# A minibinder interface with an Acidovorax single-stranded DNA-binding protein

The target is a single-stranded DNA-binding protein from Acidovorax. Its site is a surface of β-strands and flanking loops that mixes aromatic, small polar and charged side chains.

Target sequence: MSAPAWGMPMFDVLLSGRLRGGAQLRTASNGSPFATFRLAAASKTGESLLCSCVSFSQSVIDVVKELGDGDSLAVSGEAAISTWHGQDGVARLGLDVTAYAVLSAYHVGRKRAPAATAASRAGAQQ

Starting minibinder, 73 residues: MSFGEFKIDEVKKEGNIIIIFASSGKVTLEIEIYPDGFAFPLPSFEAKSPEEAIEYFRKARRVAREVVKKYLN

Predicted complex (target, then binder):
């Protein structure tokens, strides 16, 4: 056994997928903000992997806080293959991801209301 | 902080999600188990930098997997 602390191997990833549920914004006990979110990431065979994601990077937090269920997201980060047990006791493979950057993001199936969005962003500027 | 053996303090159900609260000393974990096996370990920790927080989260994920296996067995 290679003994680099008995942890699962970590590897760098570029992942794209769809959010399951929204991101949760959280604060660690020291005041550091972070976000957690779940991705269904597509594999090259078309099957999805479930990814448990966390990020302490403000650029990622700022993006994911505006996304919702089913929205598209691509991130760069580190991942480990994990085995998680569902409530039925069956082991399933997934990824544990720490995301460092967003590569792309956009809303899916819900277009922004152009007039309403423009009004709220424009404010009272002349 | 050392992630020693964790004790399960409480288990709650909220809809389809099971939430396990576990602790070891002053470190606590909140683990959400979805029907399809997703779990988010939410550690309480003090970290002086984002890098230290990331390392604590990696450790929390490993510990959470063992706590879930213990609970389900």
């Amino acid at each position: 056994m290679s003994a680099p602390a008995w942890g699962m191997p970590m590897f760098d990833v570029l992942l794209s997928g769809r959010l399951r549920g929204g991101a949760q914004l959280r604060t660690a006990s020291n005041g550091s903000p972070f976000a957690t979110f779940r991705l269904a990431a597509a594999s090259k065979t078309g099957e999805s992997l479930l990814c448990s994601c966390v990020s302490f990077s403000q650029s990622v937090i700022d993006v994911v806080k505006e996304l919702g269920d089913g929205d598209s997201l691509a991130v760069s980060g580190e991942a480990a293959i994990s085995t998680w047990h569902g409530q039925d006791g069956v082991a399933r493979l997934g990824l544990d991801v720490t995301a460092y950057a967003v590569l792309s993001a956009y809303h899916v199936g819900r277009k922004r209301a152009p007039a309403a969005t423009a009004a709220s962003r424009a404010g009272a500027q002349q | 902080m050392s992630f020693g053996e964790f004790k399960i303090d409480e288990v709650k159900k909220e809809g389809n999600i099971i939430i396990i609260f576990a602790s070891s000393g002053k470190v606590t974990l909140e683990i959400e188990i979805y029907p399809d096996g997703f779990a988010f370990p939410l550690p309480s920790f003090e970290a002086k930098s984002p890098e230290e927080a990331i390392e604590y989260f990696r450790k929390a994920r490993r510990v959470a997997r063992e706590v879930v296996k213990k609970y389900l067995n």

All structures and outcomes come from comparing computed models, and none is measured. Each round modifies the current lead, the best design so far. Changed residues belong to the binder, and their contact partners to the target.

## The strand face and the helix

Round 1 changes Phe40 to Tyr and Ala64 to Met. Phe40, on strand 4, rests against target Thr36, Phe37, Arg38 and Ser52, while helical Ala64 has no stable partner. Relative to the starting design, the pair weakens the predicted association, and no reliable binding mode emerges. The hydroxyl may fit poorly, but either change could be responsible.

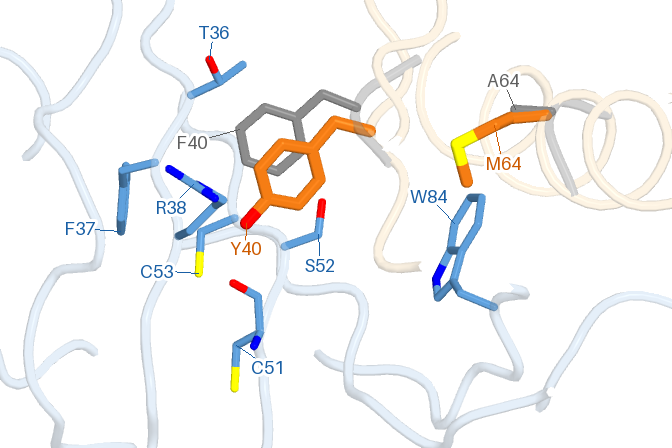
Phe40 to Tyr and Ala64 to Met, overlaid on the earlier pose near target Thr36, Arg38 and Trp84, with old side chains gray, new ones orange and target residues blue. Here and below, any dashes link polar atoms that lie close in one sampled model; the text follows the consensus of the predictions, so the two can differ.

Round 2 changes Arg61 to Ala in the helix. The arginine lies against Asp96 and hydrogen-bonds to Thr98 and the backbones of Ser52 and Val97. The binder bearing alanine is predicted to hold the target less well than the current lead. Its placement is uncertain, which suggests that this position needs a side chain large enough to reach the target's strands.

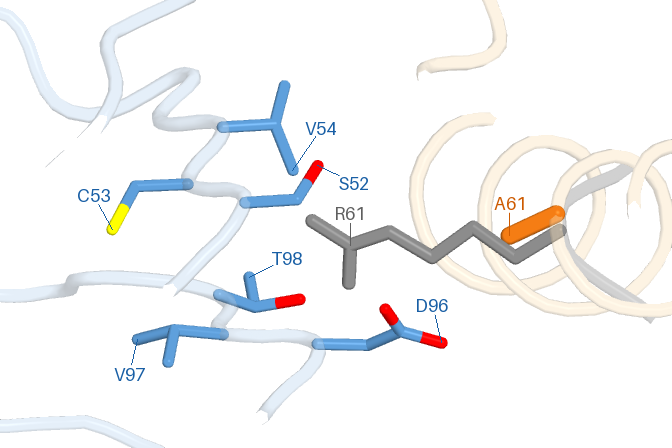
Arg61 to Ala, overlaid on the earlier pose near target Ser52, Asp96 and Val97.

Round 3 evaluates Arg65 to Lys and Lys69 to His, where the original helix residues form a salt bridge with Asp96 and contact His85, respectively. This binder is expected to bind about as strongly as the current lead, which stays in place. Lys65 keeps the bridge and adds packing against Trp84, whereas His69 only grazes His85, so a gain and a loss may cancel.

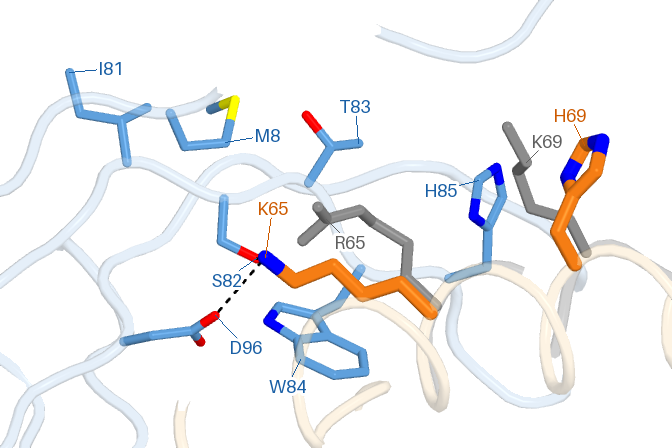
Arg65 to Lys and Lys69 to His beside target Trp84, His85 and Asp96.

## The rim of the site

Round 4 changes Phe45 to His, at a loop residue that contacts Ala28 and Phe56 and bonds to Ser29 through its backbone. Compared with the current lead, the modelled association weakens. The complex is poorly defined, perhaps because a more polar ring suits these nonpolar partners less.

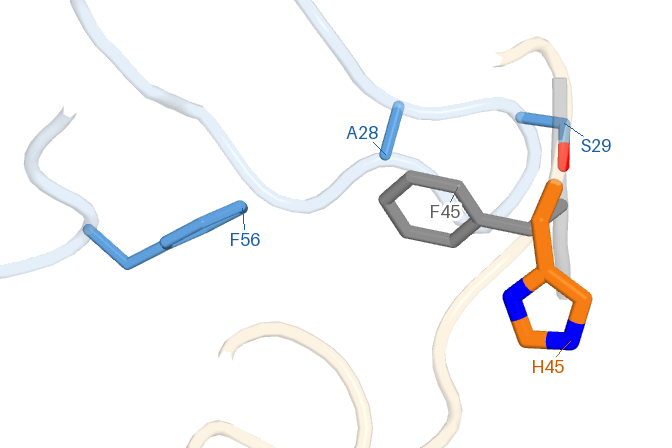
Phe45 to His, overlaid on the earlier pose near target Ala28, Ser29 and Phe56.

Round 5 changes Leu72 to Met where the helix end leans on His85. With methionine, the binder is predicted to adhere less well than the current lead. No dependable arrangement is found, leaving the cause unclear.

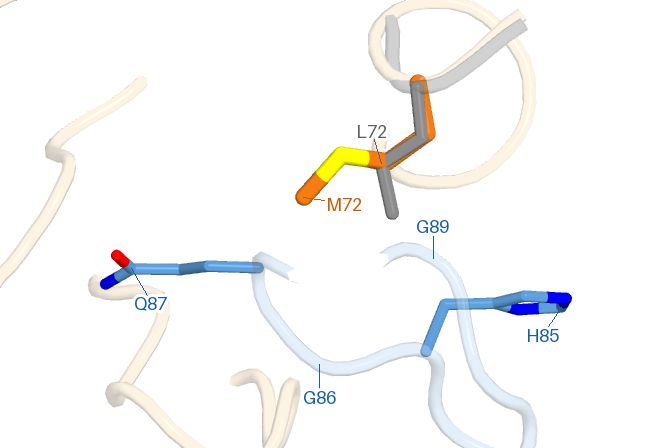
Leu72 to Met, overlaid on the earlier pose near target His85 and Gln87.

## Strand 4 and the turn before it

Round 6 evaluates Asp36 to Asn in the turn, where aspartate pairs with Arg20 and touches Leu50. Predicted binding is weaker than for the current lead. The binder has no settled position, plausibly because a neutral amide cannot sustain the salt bridge.

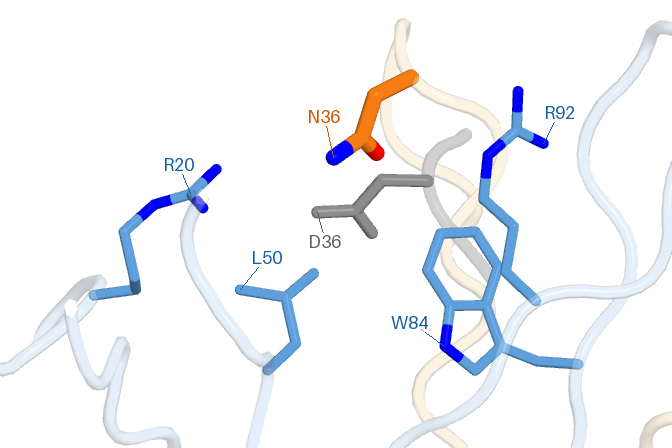
Asp36 to Asn near target Arg20 and Leu50.

Round 7 changes Ala39 to Leu, at a strand 4 position facing Trp84. Against the current lead, this weakens the computed association. The docking becomes uncertain, and leucine may be too long for the space.

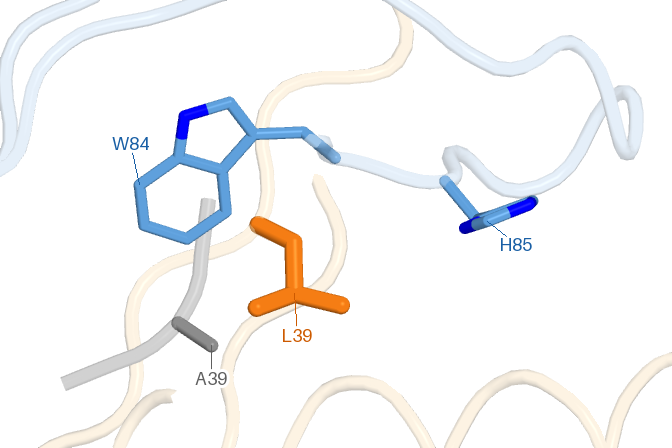
Ala39 to Leu near target Trp84 and His85.

Round 8 changes Pro35 to Met, at a turn residue that only brushes Gln87. The resulting binder is expected to attach less well than the current lead. It cannot be placed reliably, and since proline made so little contact, its role may be to shape the turn.

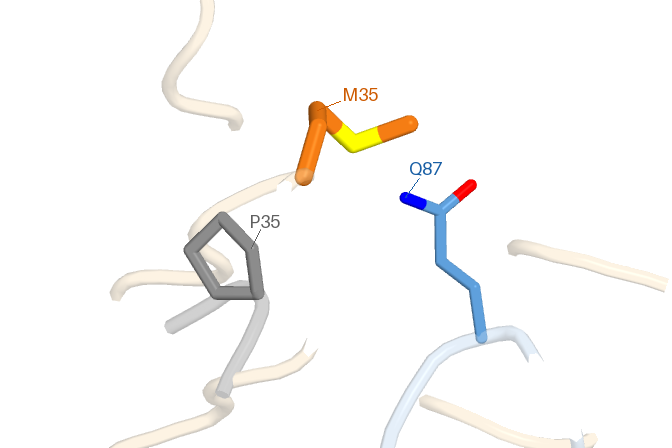
Pro35 to Met near target Gln87.

Round 9 evaluates Gly37 to Arg at the start of strand 4, where glycine skims Trp84, His85 and Gly86. This binder is predicted to bind more weakly than the current lead, still the starting design. No trustworthy complex results; arginine may crowd the target or strain a backbone shape suited to glycine.

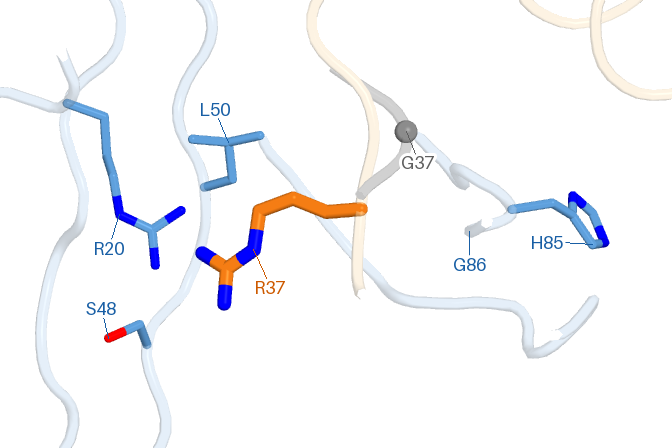
Gly37 to Arg near target Arg20, Leu50 and His85.

## The surfaces around target Trp84 and Phe56

Round 10 changes Arg65 to Lys alone, at the salt bridge to Asp96. Relative to the current lead, the predicted association strengthens, and the change is kept. Lysine preserves the bridge while fitting against Ser82 and Trp84, which probably explains the gain. By inference, His69 offset this benefit in round 3.

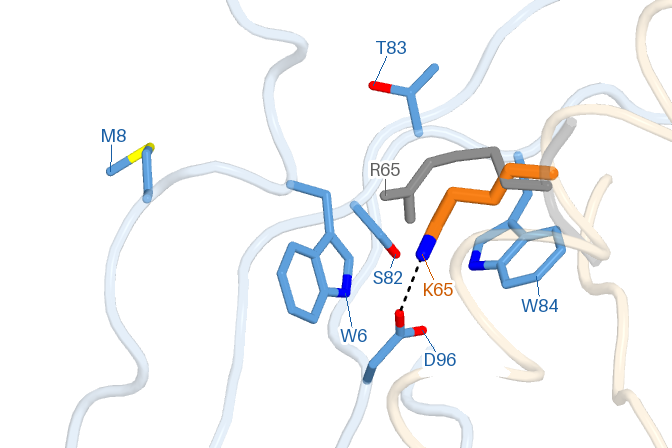
Arg65 to Lys beside target Ser82, Trp84 and Asp96.

Round 11 combines Phe38 to Thr, Leu42 to Tyr and Pro50 to Asn. On strand 4, Phe38 contacts target Arg38, Leu50 and Cys51, and Leu42 meets Arg26; helical Pro50 has no lasting contact. The binder bearing all three is predicted to hold the target far better than the current lead, and replaces it.

Thr38 retains target Arg38 and Leu50. Tyr42 spreads across Arg26, Phe34 and Thr36, hydrogen-bonding to the threonine, while Asn50 lies against Phe56 and bonds to its backbone. Binder Phe45 leaves Ala28 and Phe56. Added packing and hydrogen bonding probably outweigh the losses, although no single change can be credited.

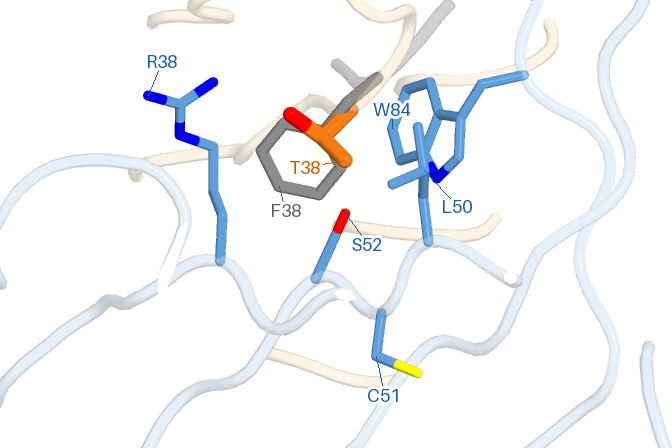
Phe38 to Thr beside target Arg38, Leu50 and Cys51.

Round 12 evaluates Ala39 to Val. Here alanine touches Trp84 and makes a backbone hydrogen bond to Ser52. This binder is computed to bind more strongly than the current lead and succeeds it. Valine keeps the backbone bond but loses the Trp84 contact, as does binder Ala64, and binder Phe40 leaves Cys53. Meanwhile, binder Arg61 gains a hydrogen bond to Ser52 and a salt bridge to Asp96, and Lys65 bonds to Ser82. Unlike the longer leucine, compact β-branched valine may steady the strand and let the helix settle.

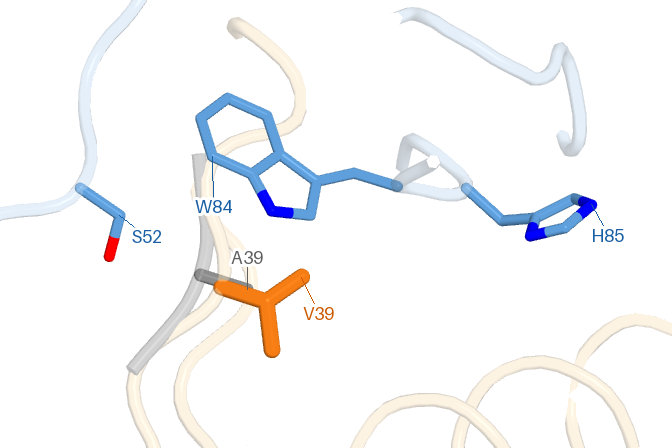
Ala39 to Val beside target Ser52 and Trp84.

## The helix face and neighbouring strands

Round 13 changes Tyr34 to Phe, Lys69 to Glu and Lys70 to Asp. Tyr34, on strand 3, rests on target Arg38; in the helix, Lys69 meets His85 and Lys70 has no regular partner. Together they weaken the predicted association relative to the current lead. Phe34 still meets Arg38, but neither acid engages the target. Binder Leu72 leaves His85, and Val39 and Arg61 lose hydrogen bonds to Ser52. The charge reversals may loosen the helix end, though their effect is not isolated.

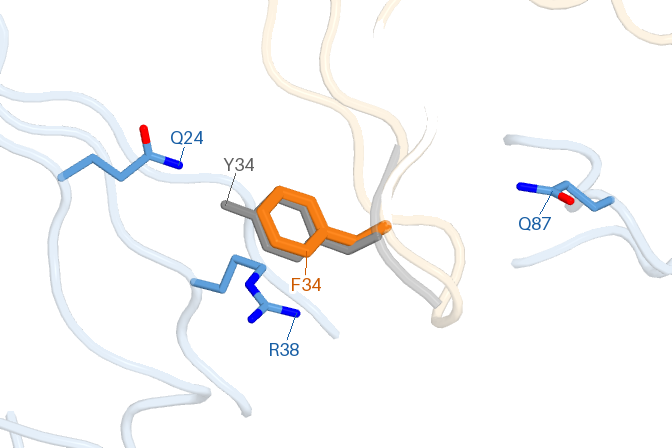
Tyr34 to Phe near target Gln24, Arg38 and Gln87.

Round 14 changes Ile17 to Phe and Arg61 to Gln. Ile17, on strand 2, scarcely reaches Gln87, whereas Arg61 bonds with Ser52, Asp96 and Val97. This binder is expected to adhere less well than the current lead. Gln61 keeps only packing against Asp96, and Phe17 has no stable contact. Binder Asn16, Ile18 and Ile33 release Gln87, although Arg58 gains a bond to Thr98. Losses in either region could account for the decline.

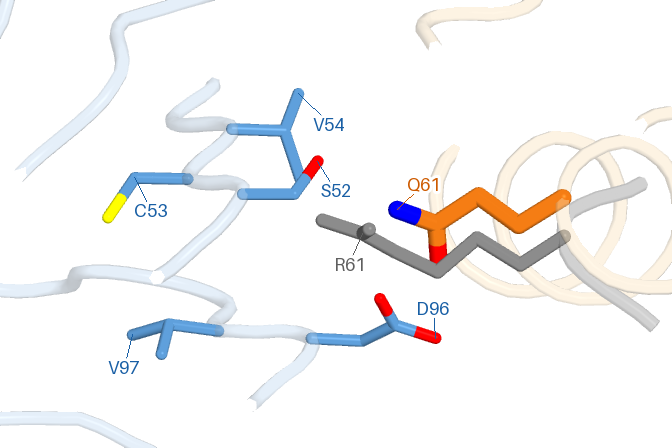
Arg61 to Gln beside target Ser52, Asp96 and Val97.

Round 15 evaluates Arg61 to Glu within the same network. This binder is predicted to bind far more weakly than the current lead. Glutamate hydrogen-bonds to Ser52 but brings its negative charge close to Asp96, making repulsion a likely cause. Binder Val39 and Asn50 also lose their bonds to Ser52 and Phe56, while Ala47 gains one to Ser29.

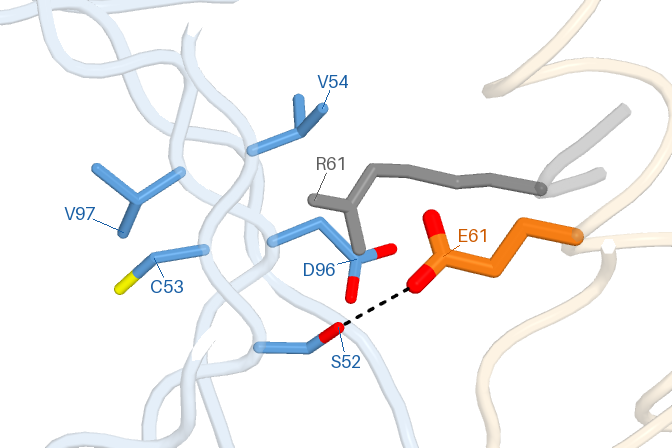
Arg61 to Glu beside target Ser52 and Asp96.

Round 16 changes Phe40 to Tyr alone, in its seat among target Thr36, Phe37, Arg38 and Ser52. Relative to the current lead, the modelled association weakens greatly. No credible binding mode remains, suggesting that this seat cannot accommodate or satisfy an added hydroxyl.

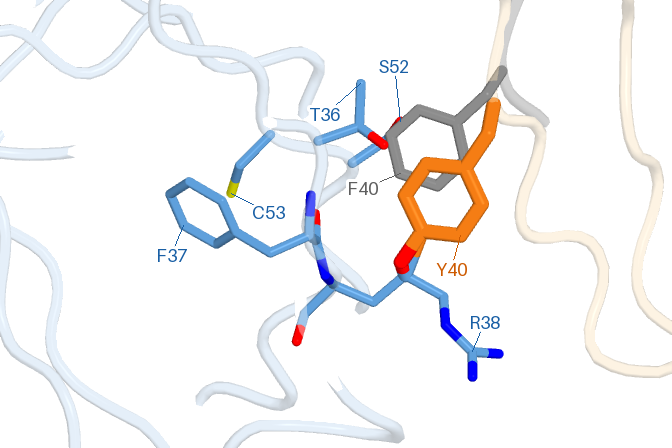
Phe40 to Tyr near target Thr36, Phe37, Arg38 and Ser52.

Round 17 changes Phe45 to Leu and Lys65 to Thr. Phe45 now touches Ala28 and bonds to Ser29, while Lys65 engages Ser82, Trp84 and Asp96. The binder bearing both is predicted to hold less well than the current lead. Leu45 keeps only the backbone bond to Ser29, Thr65 merely grazes Thr83, and binder Arg61 loses its Asp96 salt bridge and a bond to Ser52. Threonine probably lacks the necessary reach and charge, although Leu45 may contribute.

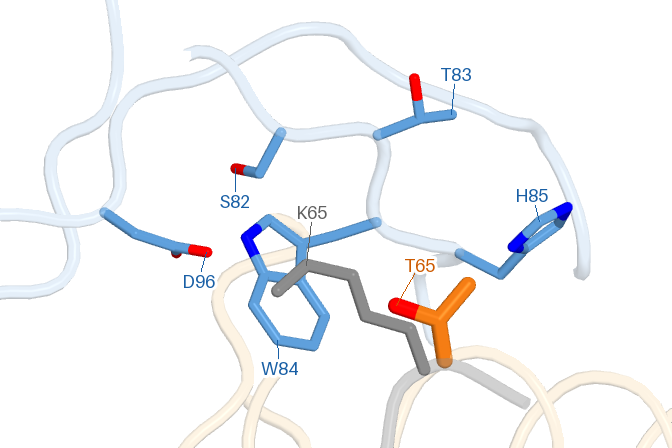
Lys65 to Thr near target Ser82, Thr83, Trp84 and Asp96.

Round 18 evaluates Ala53 to Asn and Arg61 to Trp. In the helix, Ala53 touches Phe56, and Arg61 bonds with Ser52, Asp96 and Val97. This binder is expected to bind more strongly than the current lead, and both changes are kept. Asn53 retains Phe56 and adds a hydrogen bond to Asn30, while Trp61 covers Ser52, Val54 and Asp96. Binder Ser44 takes over the Ser29 backbone bond from Phe45, Arg58 bonds to Thr98, and Val39 loses its bond to Ser52. A broad ring may replace arginine's polar network with packing that smaller residues cannot supply, but the gain could also come from Asn53.

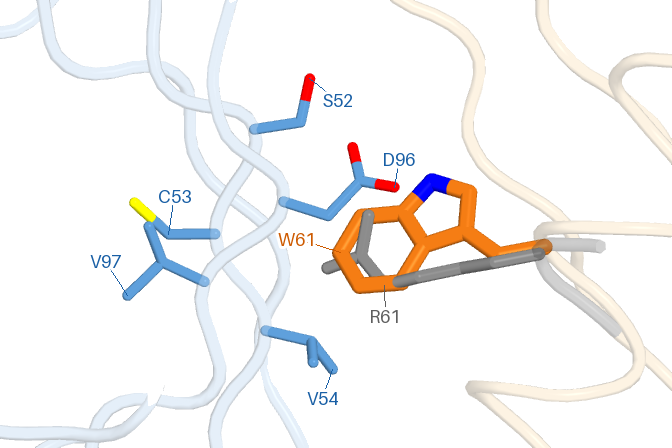
Arg61 to Trp beside target Ser52, Val54 and Asp96.

## The whole interface

The best design is that of round 18, predicted to bind far better than the start through a confidently modelled interface. It carries Phe38 to Thr, Ala39 to Val, Leu42 to Tyr, Pro50 to Asn, Ala53 to Asn, Arg61 to Trp and Arg65 to Lys.

Final sequence: MSFGEFKIDEVKKEGNIIIIFASSGKVTLEIEIYPDGTVFPYPSFEAKSNEENIEYFRKAWRVAKEVVKKYLN

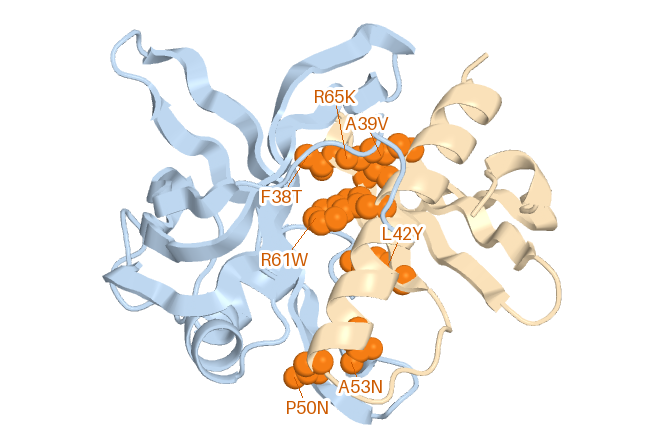
The final complex, with the target pale blue, the binder pale orange and side chains that differ from the start as orange spheres.

Along the binder's strand 4 and its turn, the predictions favor phenylalanine at 40, compact valine at 39 and an acid at 36 facing target Arg20. In the helix, they favor lysine at 65 to reach target Asp96, and a large residue at 61, either arginine or, alongside Asn53, tryptophan. Tyr42 over target Phe34 and Thr36, and Asn50 and Asn53 beside target Phe56, combine packing with hydrogen bonds, although they and Thr38 are supported only in combination.

The predictions most strongly disfavor tyrosine at binder position 40 and glutamate at 61. They also argue against alanine at 61, leucine at 39, asparagine at 36, histidine at 45, methionine at 72, and long side chains in place of Pro35 or Gly37.